Designing a minibinder against a DUF3795 domain protein

A phenylalanine, flanked by glycine and cysteine in a helical stretch, is the landmark of this site on a DUF3795 domain-containing protein from Chloroflexota. The binder has 66 residues, with two helices joined by a long loop. All structures and outcomes here are computed predictions, and none has been checked at the bench.

Target sequence: MDYVLDGYCGVYCGACPILLATKTGKLEEDQQCYGCKSEKPTGFCETCGIKACAINKEFEFCIQCNKLMACDLMLKFRSDTQYPYGQCVMKNMELIKEIGLPAWLEMQSKRWRCEKCGEPHSWYHETCSQCGQTVKDYKAEL

Starting binder: QPPRRRRRLREELRELYRRFREAVRARGVRYNDAQFKPADPNDPNYAGQELFYMYMELARELLQVQ

Backbone model:
Amino acid sequence: MDYVLDGYCGVYCGACPILLATKTGKLEEDQQCYGCKSEKPTGFCETCGIKACAINKEFEFCIQCNKLMACDLMLKFRSDTQYPYGQCVMKNMELIKEIGLPAWLEMQSKRWRCEKCGEPHSWYHETCSQCGQTVKDYKAEL
Amino acid sequence: QPPRRRRRLREELRELYRRFREAVRARGVRYNDAQFKPADPNDPNYAGQELFYMYMELARELLQVQ
Repeated sequence: MDYVLDGYCGVYCGACPILLATKTGKLEEDQQCYGCKSEKPTGFCETCGIKACAINKEFEFCIQCNKLMACDLMLKFRSDTQYPYGQCVMKNMELIKEIGLPAWLEMQSKRWRCEKCGEPHSWYHETCSQCGQTVKDYKAEL
Repeated sequence: QPPRRRRRLREELRELYRRFREAVRARGVRYNDAQFKPADPNDPNYAGQELFYMYMELARELLQVQ
């Protein structure tokens, strides 16, 4: 089963804690996520309004929607203070539009690795879980 | 990080997912709901947001995120 690392809303799934936990092999099958656009997204995606809207409008990313700046779903997603990575997605989509998806995915795969040991880390890690080196969490991307 | 806490999180997540699936099925095919966290606990998207938070908590525990 292949990972798909971009989401409709501008997330990079490769640094999602759930996707990274899936790669550890320690999650039960019904807890796994291979990405928002994959054949096996996490179960809460069954009612994700952002994904459903993008699919219905045949958009690859929400930045293609001319109503994005007033979109209530995106505003709520970008306002979550408990899991605040959503604050990064507008800049992500702007960069995807500027440089293209393949180039963006390549940059993201390098961005979310420990500079000392190369271990992948999530949006929320402040230290590398393998070597202890300080890493840049999502706040560095705001 | 205790294995008992991770096992409890997994069990709660599975039960919450089961309840979520039943609520979605009972209401038929769901299209866009305007809220990630609706006020009504019986709204399927309420349980969906709880699933997201529980998945994130379990994942952070497994990854040792501080």

That phenylalanine is the target's F44. Each step mutates the binder and is compared with the running best, initially the starting design.

Introducing R to K at position 21 and V to Q at position 65 is predicted to lower binding. R21, in the first helix, forms a salt bridge with the target's E46, while V65, in the tail, has no steady contact. The variant cannot be placed confidently on the target. Lysine keeps the charge but has less reach, which may matter, though either mutation could be responsible.

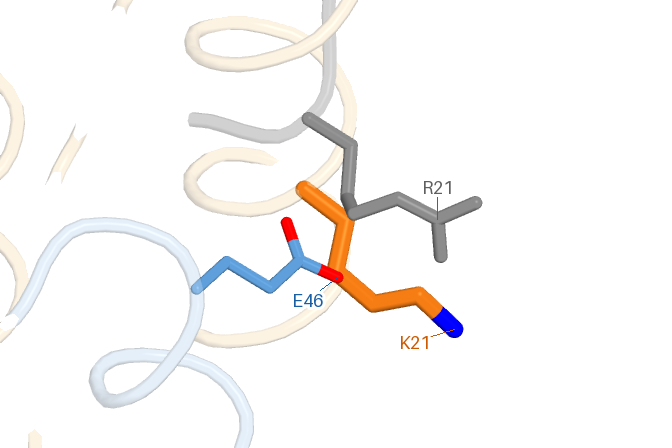
R to K at position 21 beside the target's E46, with the old side chain in gray, the new one in orange and target residues in blue. Each close-up shows one of several predicted models, with close polar atoms joined by dashes; the description keeps to bonds found in a majority of the models.

In silico, affinity declines with Y to F at position 55 and V to L at position 65. Y55, in the second helix, rests against the target's I18 and F44, whereas V65 has no regular partner. No reliable pose emerges. The tyrosine hydroxyl may be useful at this partly polar spot, but its removal is not tested alone.

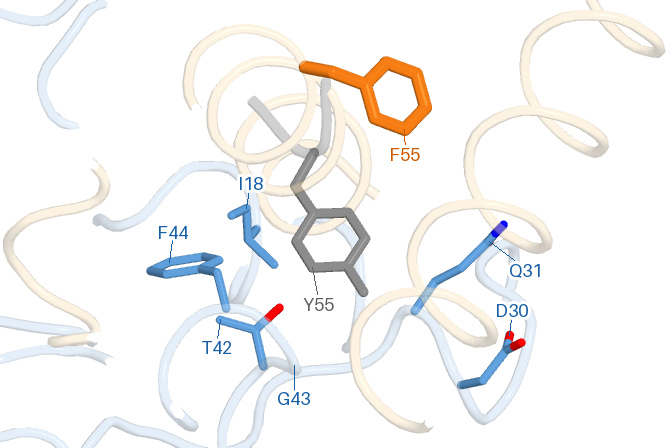
Y to F at position 55 among the target's I18, D30, Q31 and F44.

For binding, Q to W at position 35 with F to I at position 52 is predicted to be harmful. Q35, in the loop, only grazes the target's L73 and K76, and F52, in the second helix, lies against its F44. The variant's placement is uncertain. Added bulk in the loop and the loss of an aromatic pairing are both plausible causes.

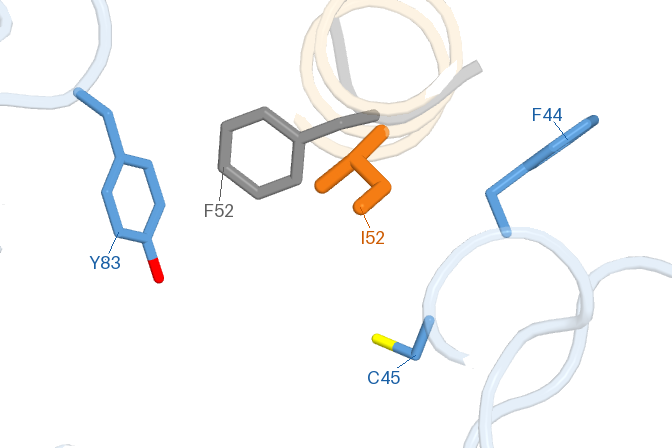
F to I at position 52 near the target's F44 and Y83.

For N to E at position 45 with M to E at position 56, predicted binding is lower. Both sit in the second helix, N45 brushing the target's T47 and M56 covering its P17 and I18. No convincing complex forms in the model. Burying a carboxylate against those nonpolar residues should be costly, although the position 45 mutation may contribute.

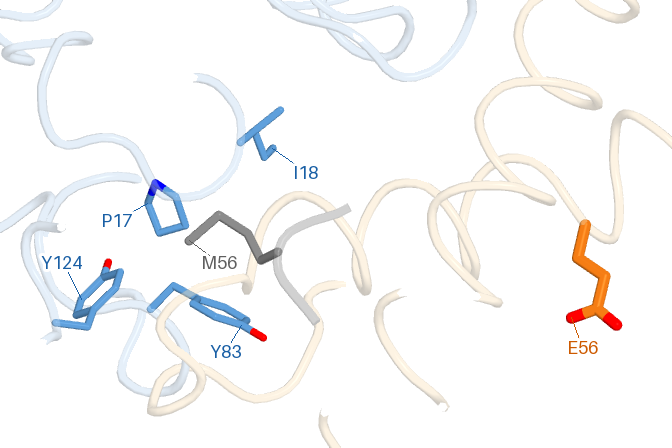
M to E at position 56 beside the target's P17 and I18.

With M to L at position 56 alone, affinity will probably decrease. Leucine is hydrophobic too, yet methionine's contacts with the target's P17 and I18 give way to an uncertain pose. This suggests that the spot selects for shape, suiting a flexible, unbranched chain.

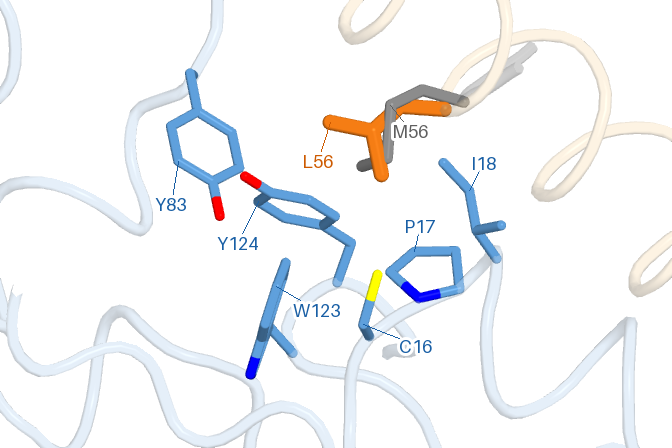
M to L at position 56 near the target's P17, I18 and W123.

With D to S at position 33 and R to K at position 60 in place, predicted binding rises sharply. In the loop, D33 skims the target's G49 and L73, while S33 makes no lasting contact. In the second helix, R60 leans on the target's Y124. K60 keeps that contact, adds P17 and H125, and forms a backbone hydrogen bond with H125. The binder's F36 also picks up the target's K76 while leaving I50. The slimmer lysine may fit better, or losing a charge may help the loop, and the two effects cannot be separated. Both mutations enter the running best.

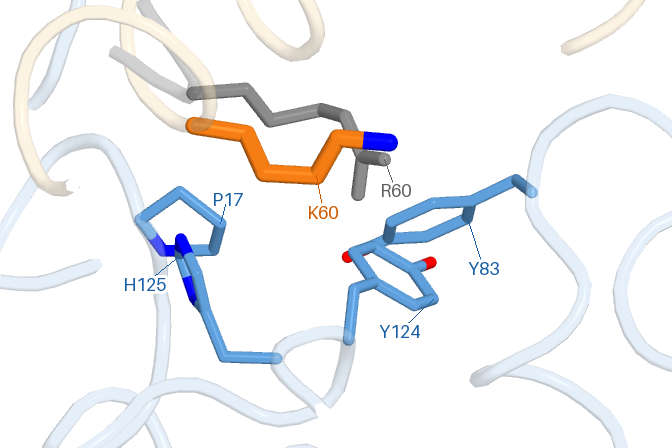
R to K at position 60 with the target's P17, Y124 and H125.

Introducing L to R at position 63 is expected to lower binding greatly. Near the end of the second helix, L63 nestles among the target's P17, L20, A21, K26 and H125. With arginine there is no dependable pose. A long, charged side chain is presumably a poor match for a mostly nonpolar patch bordered by lysine.

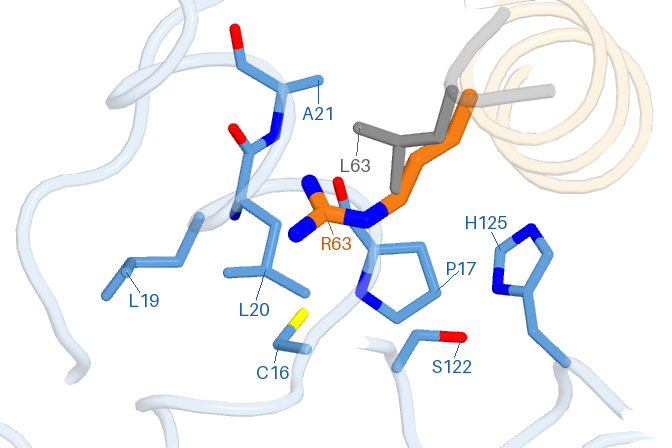
L to R at position 63 amid the target's P17, L20, A21 and H125.

The computed affinity for F to Q at position 20 falls far below the running best. F20, in the first helix, lies over the target's G43 and F44. Glutamine holds no steady contact, and the binder shifts, bringing its L58 and L62 onto the target's L27 while its Y17 leaves F44. A polar amide apparently cannot replace the ring's broad nonpolar face.

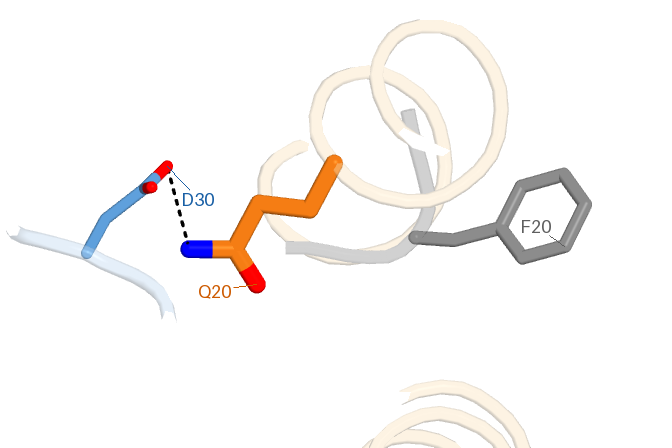
F to Q at position 20, shown with the target's D30.

For binding, Q to M at position 35 is modelled as very harmful. In the running best, Q35 sits against the target's C48 and I50. Methionine loses these contacts, and the binder moves so that its Y17 and F20 both come off the target's F44. A greasier residue might seem suited to those neighbors, so the amide may be helping to shape the loop.

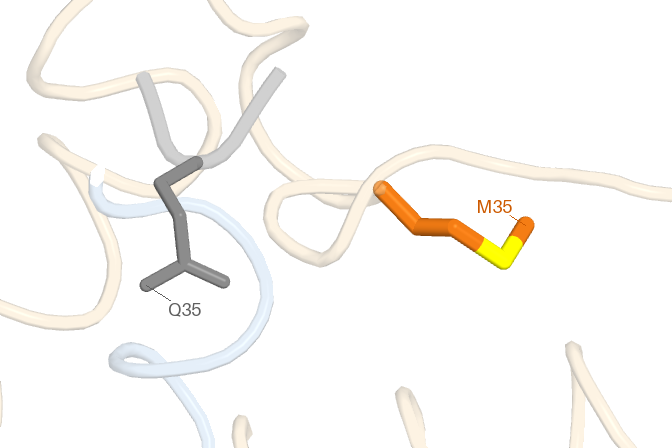
Q to M at position 35 of the binder, with no target residue close enough to draw.

For L to M at position 51, predicted binding is much lower. L51, in the second helix, touches the target's F44. Methionine does not hold that contact, and in the shifted pose the binder's Y17 loses F44 too. Leucine's compact, branched shape probably supports this cluster better.

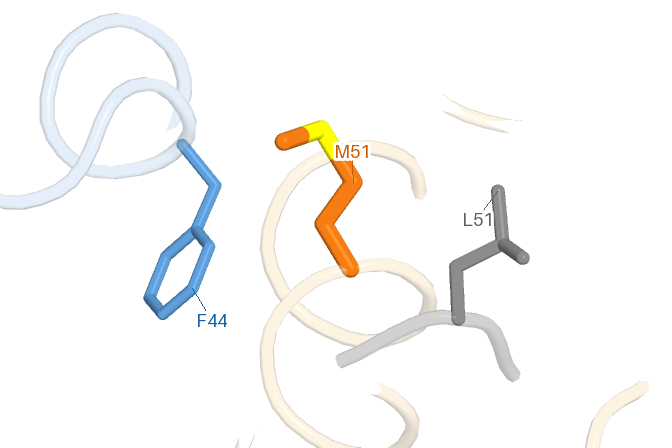
L to M at position 51 next to the target's F44.

Given L to T at position 51 and L to R at position 62, affinity will probably decrease steeply. These second-helix leucines contact the target's F44 and K26, respectively, and without them the pose is unresolved. Threonine offers F44 less nonpolar surface, and arginine puts positive charge near a lysine. Either could account for the loss.

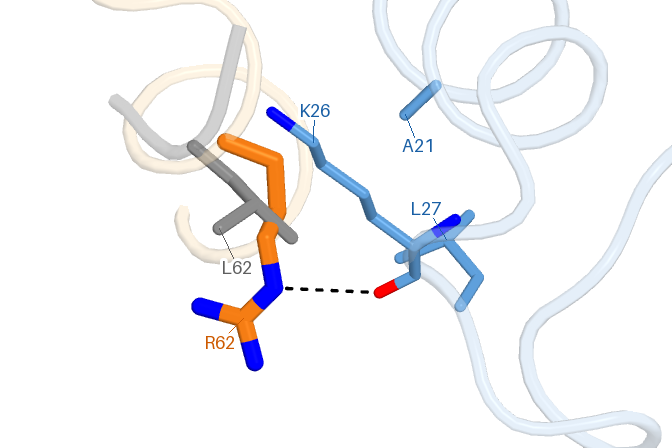
L to R at position 62 near the target's A21, K26 and L27.

With F to Y at position 20 and V to K at position 24 in place, modelled binding falls. Y20 trades phenylalanine's contacts with the target's G43 and F44 for packing on T47 and a hydrogen bond to E46. K24, in the same helix, forms a salt bridge with E46 where valine had no steady partner. Meanwhile the binder's Y17 slips off the target's Q31 and F44. The new polar bonds seem not to repay the lost packing.

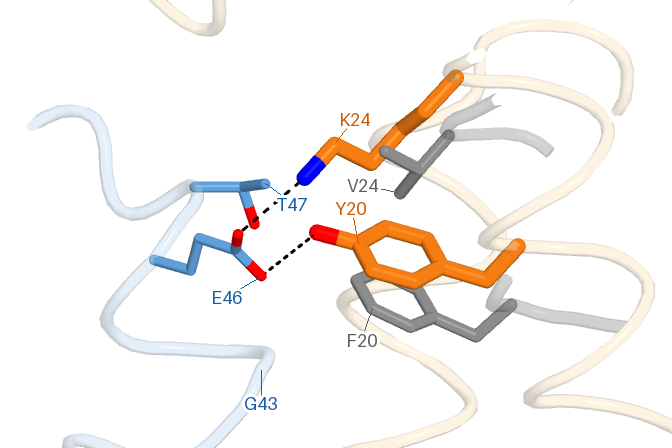
F to Y at position 20 and V to K at position 24, with the target's G43, E46 and T47.

Introducing F to M at position 52 is predicted to lower binding. Both side chains touch the target's F44, so the contacts alone do not explain it. Since the earlier isoleucine variant also lacks the ring, a flat aromatic face may be the preferred partner here.

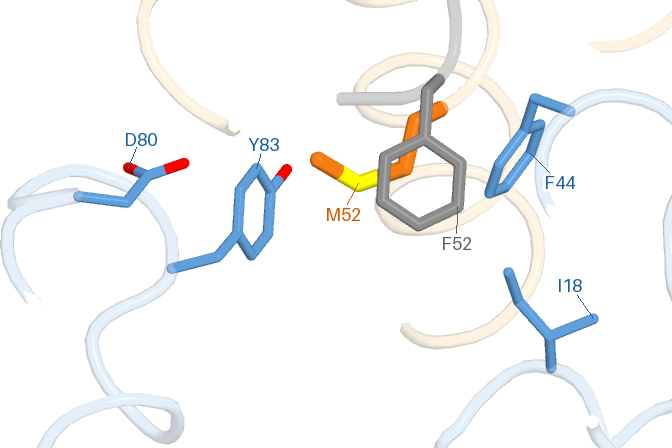
F to M at position 52 near the target's I18, F44 and Y83.

In silico, F to K at position 36 makes affinity decline sharply. From the loop, F36 rests on the target's K76, F77 and D80. The lysine variant finds no trustworthy pose. Although D80 offers an opposite charge, losing the ring beside F77 and placing a cation near K76 likely outweigh it.

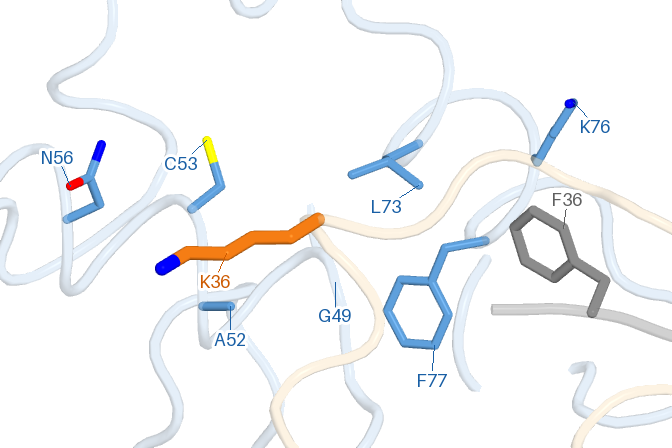
F to K at position 36 near the target's L73, K76 and F77.

For binding, L to A at position 13 is predicted to be highly beneficial. L13, in the first helix, makes only glancing contact with the target's L27 and Q31, and alanine just brushes Q31. The binder resettles, bringing its F20 and Y31 onto the target's T47 and restoring the salt bridge from its R21 to E46. In exchange, its Y17 leaves the target's Q31 and F44, and its Y55 loses a hydrogen bond to the Q31 backbone. Removing bulk may let the helix seat better, with alanine's strong helix propensity perhaps helping. This mutation joins the running best.

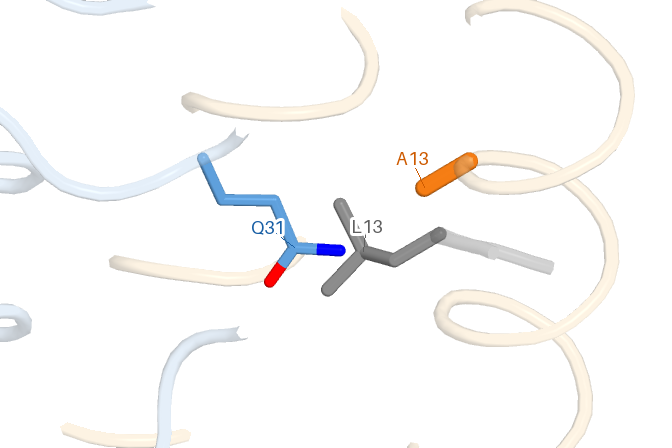
L to A at position 13 beside the target's Q31.

For Q to M at position 35 with Y to R at position 53, computed binding is lower. Q35 now lies against the target's F77 and D80, whereas methionine only skims L73 and K76. Y53, in the second helix, hydrogen bonds to the target's D80 and packs against D80, Q82 and Y83, of which arginine retains only Y83. Both positions lose contacts, so neither can be singled out.

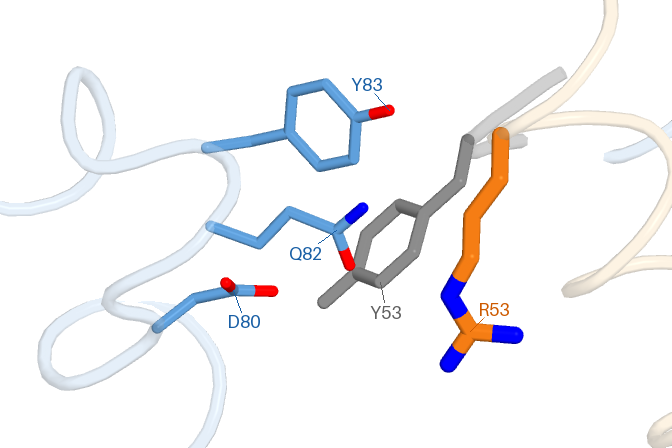
Y to R at position 53 with the target's D80, Q82 and Y83.

In the event of R to Q at position 21 and R to A at position 30, affinity will probably drop a long way. Neutral Q21 gives up the salt bridge with the target's E46. In the loop, A30 settles against the target's T47, which R30 hardly reaches, but the pose shifts and the binder's F20 and Y31 lose T47. The missing salt bridge is a plausible cause, though it is not isolated.

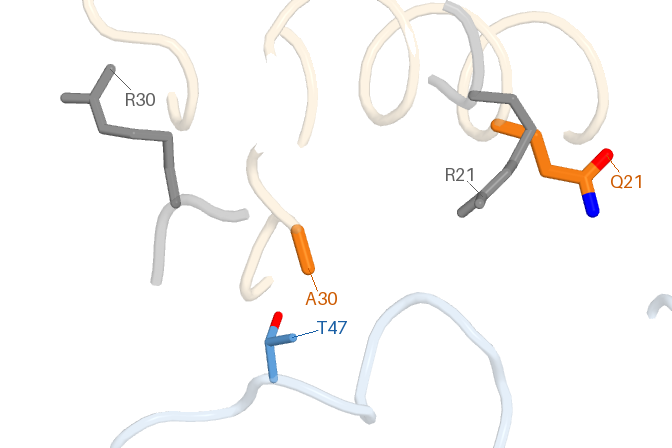
R to Q at position 21 and R to A at position 30, with the target's T47.

With Y to R at position 53 alone, predicted binding falls steeply. Arginine packs against and hydrogen bonds to the target's Q82, but loses tyrosine's contacts with D80 and Y83. The binder shifts, again taking its F20 and Y31 off the target's T47. In neither variant does arginine pair with D80, suggesting that a rigid ring with a well-placed hydroxyl matters more than opposite charge.

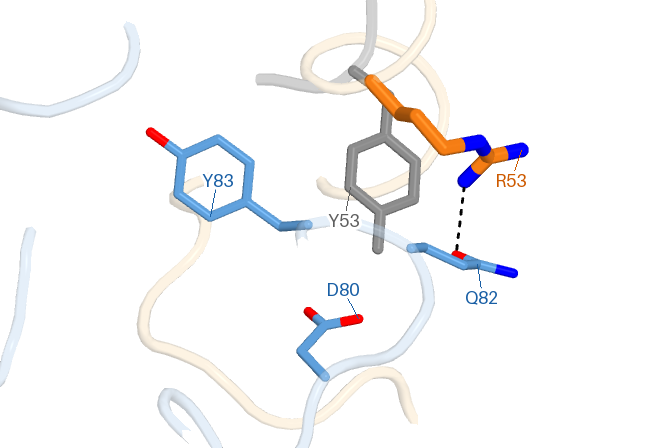
Y to R at position 53 near the target's D80, Q82 and Y83.

Introducing P to A at position 2 is expected to lower binding greatly. Neither residue, at the start of the first helix, has a steady target contact. Farther away, the binder's F20 and V29 lose the target's T47 and E46, respectively, while its Y17 regains F44. Local contacts offer no explanation, though proline may help start the helix.

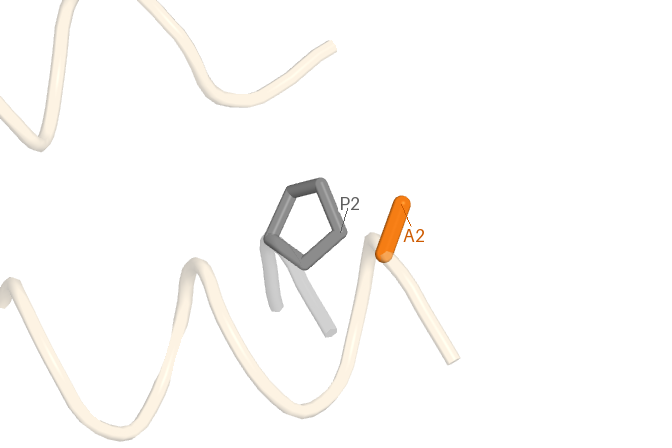
P to A at position 2 of the binder, with no target residue near enough to show.

The overall best carries L to A at position 13, D to S at position 33 and R to K at position 60. It is predicted to bind far better than the start, with a confidently modelled interface.

Final binder: QPPRRRRRLREEARELYRRFREAVRARGVRYNSAQFKPADPNDPNYAGQELFYMYMELAKELLQVQ

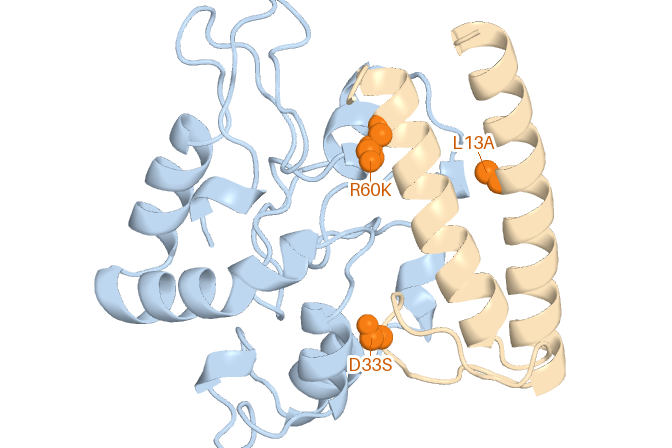
The final complex, with the target in pale blue, the binder in pale orange and side chains that differ from the start as orange spheres.

The predictions favor a nonpolar cluster around the target's F44, with phenylalanines at binder positions 20 and 52, leucine at 51 and tyrosine at 55. The target's patch from P17 to A21 is best met by methionine at 56 and leucine at 63. The binder's F36 suits the surface by the target's K76, and its Q35 and Y53 suit the region around D80. At the edge, the best model pairs the binder's R14 and R21 with the target's E28 and E46, although neither arginine is tested alone. The predictions also favor a small residue at 13, proline at 2, and serine at 33 together with lysine at 60.

They argue against putting charges on the nonpolar patches, giving up packing for new polar bonds, and treating hydrophobic residues as interchangeable, since even swaps between leucine and methionine reduce predicted binding.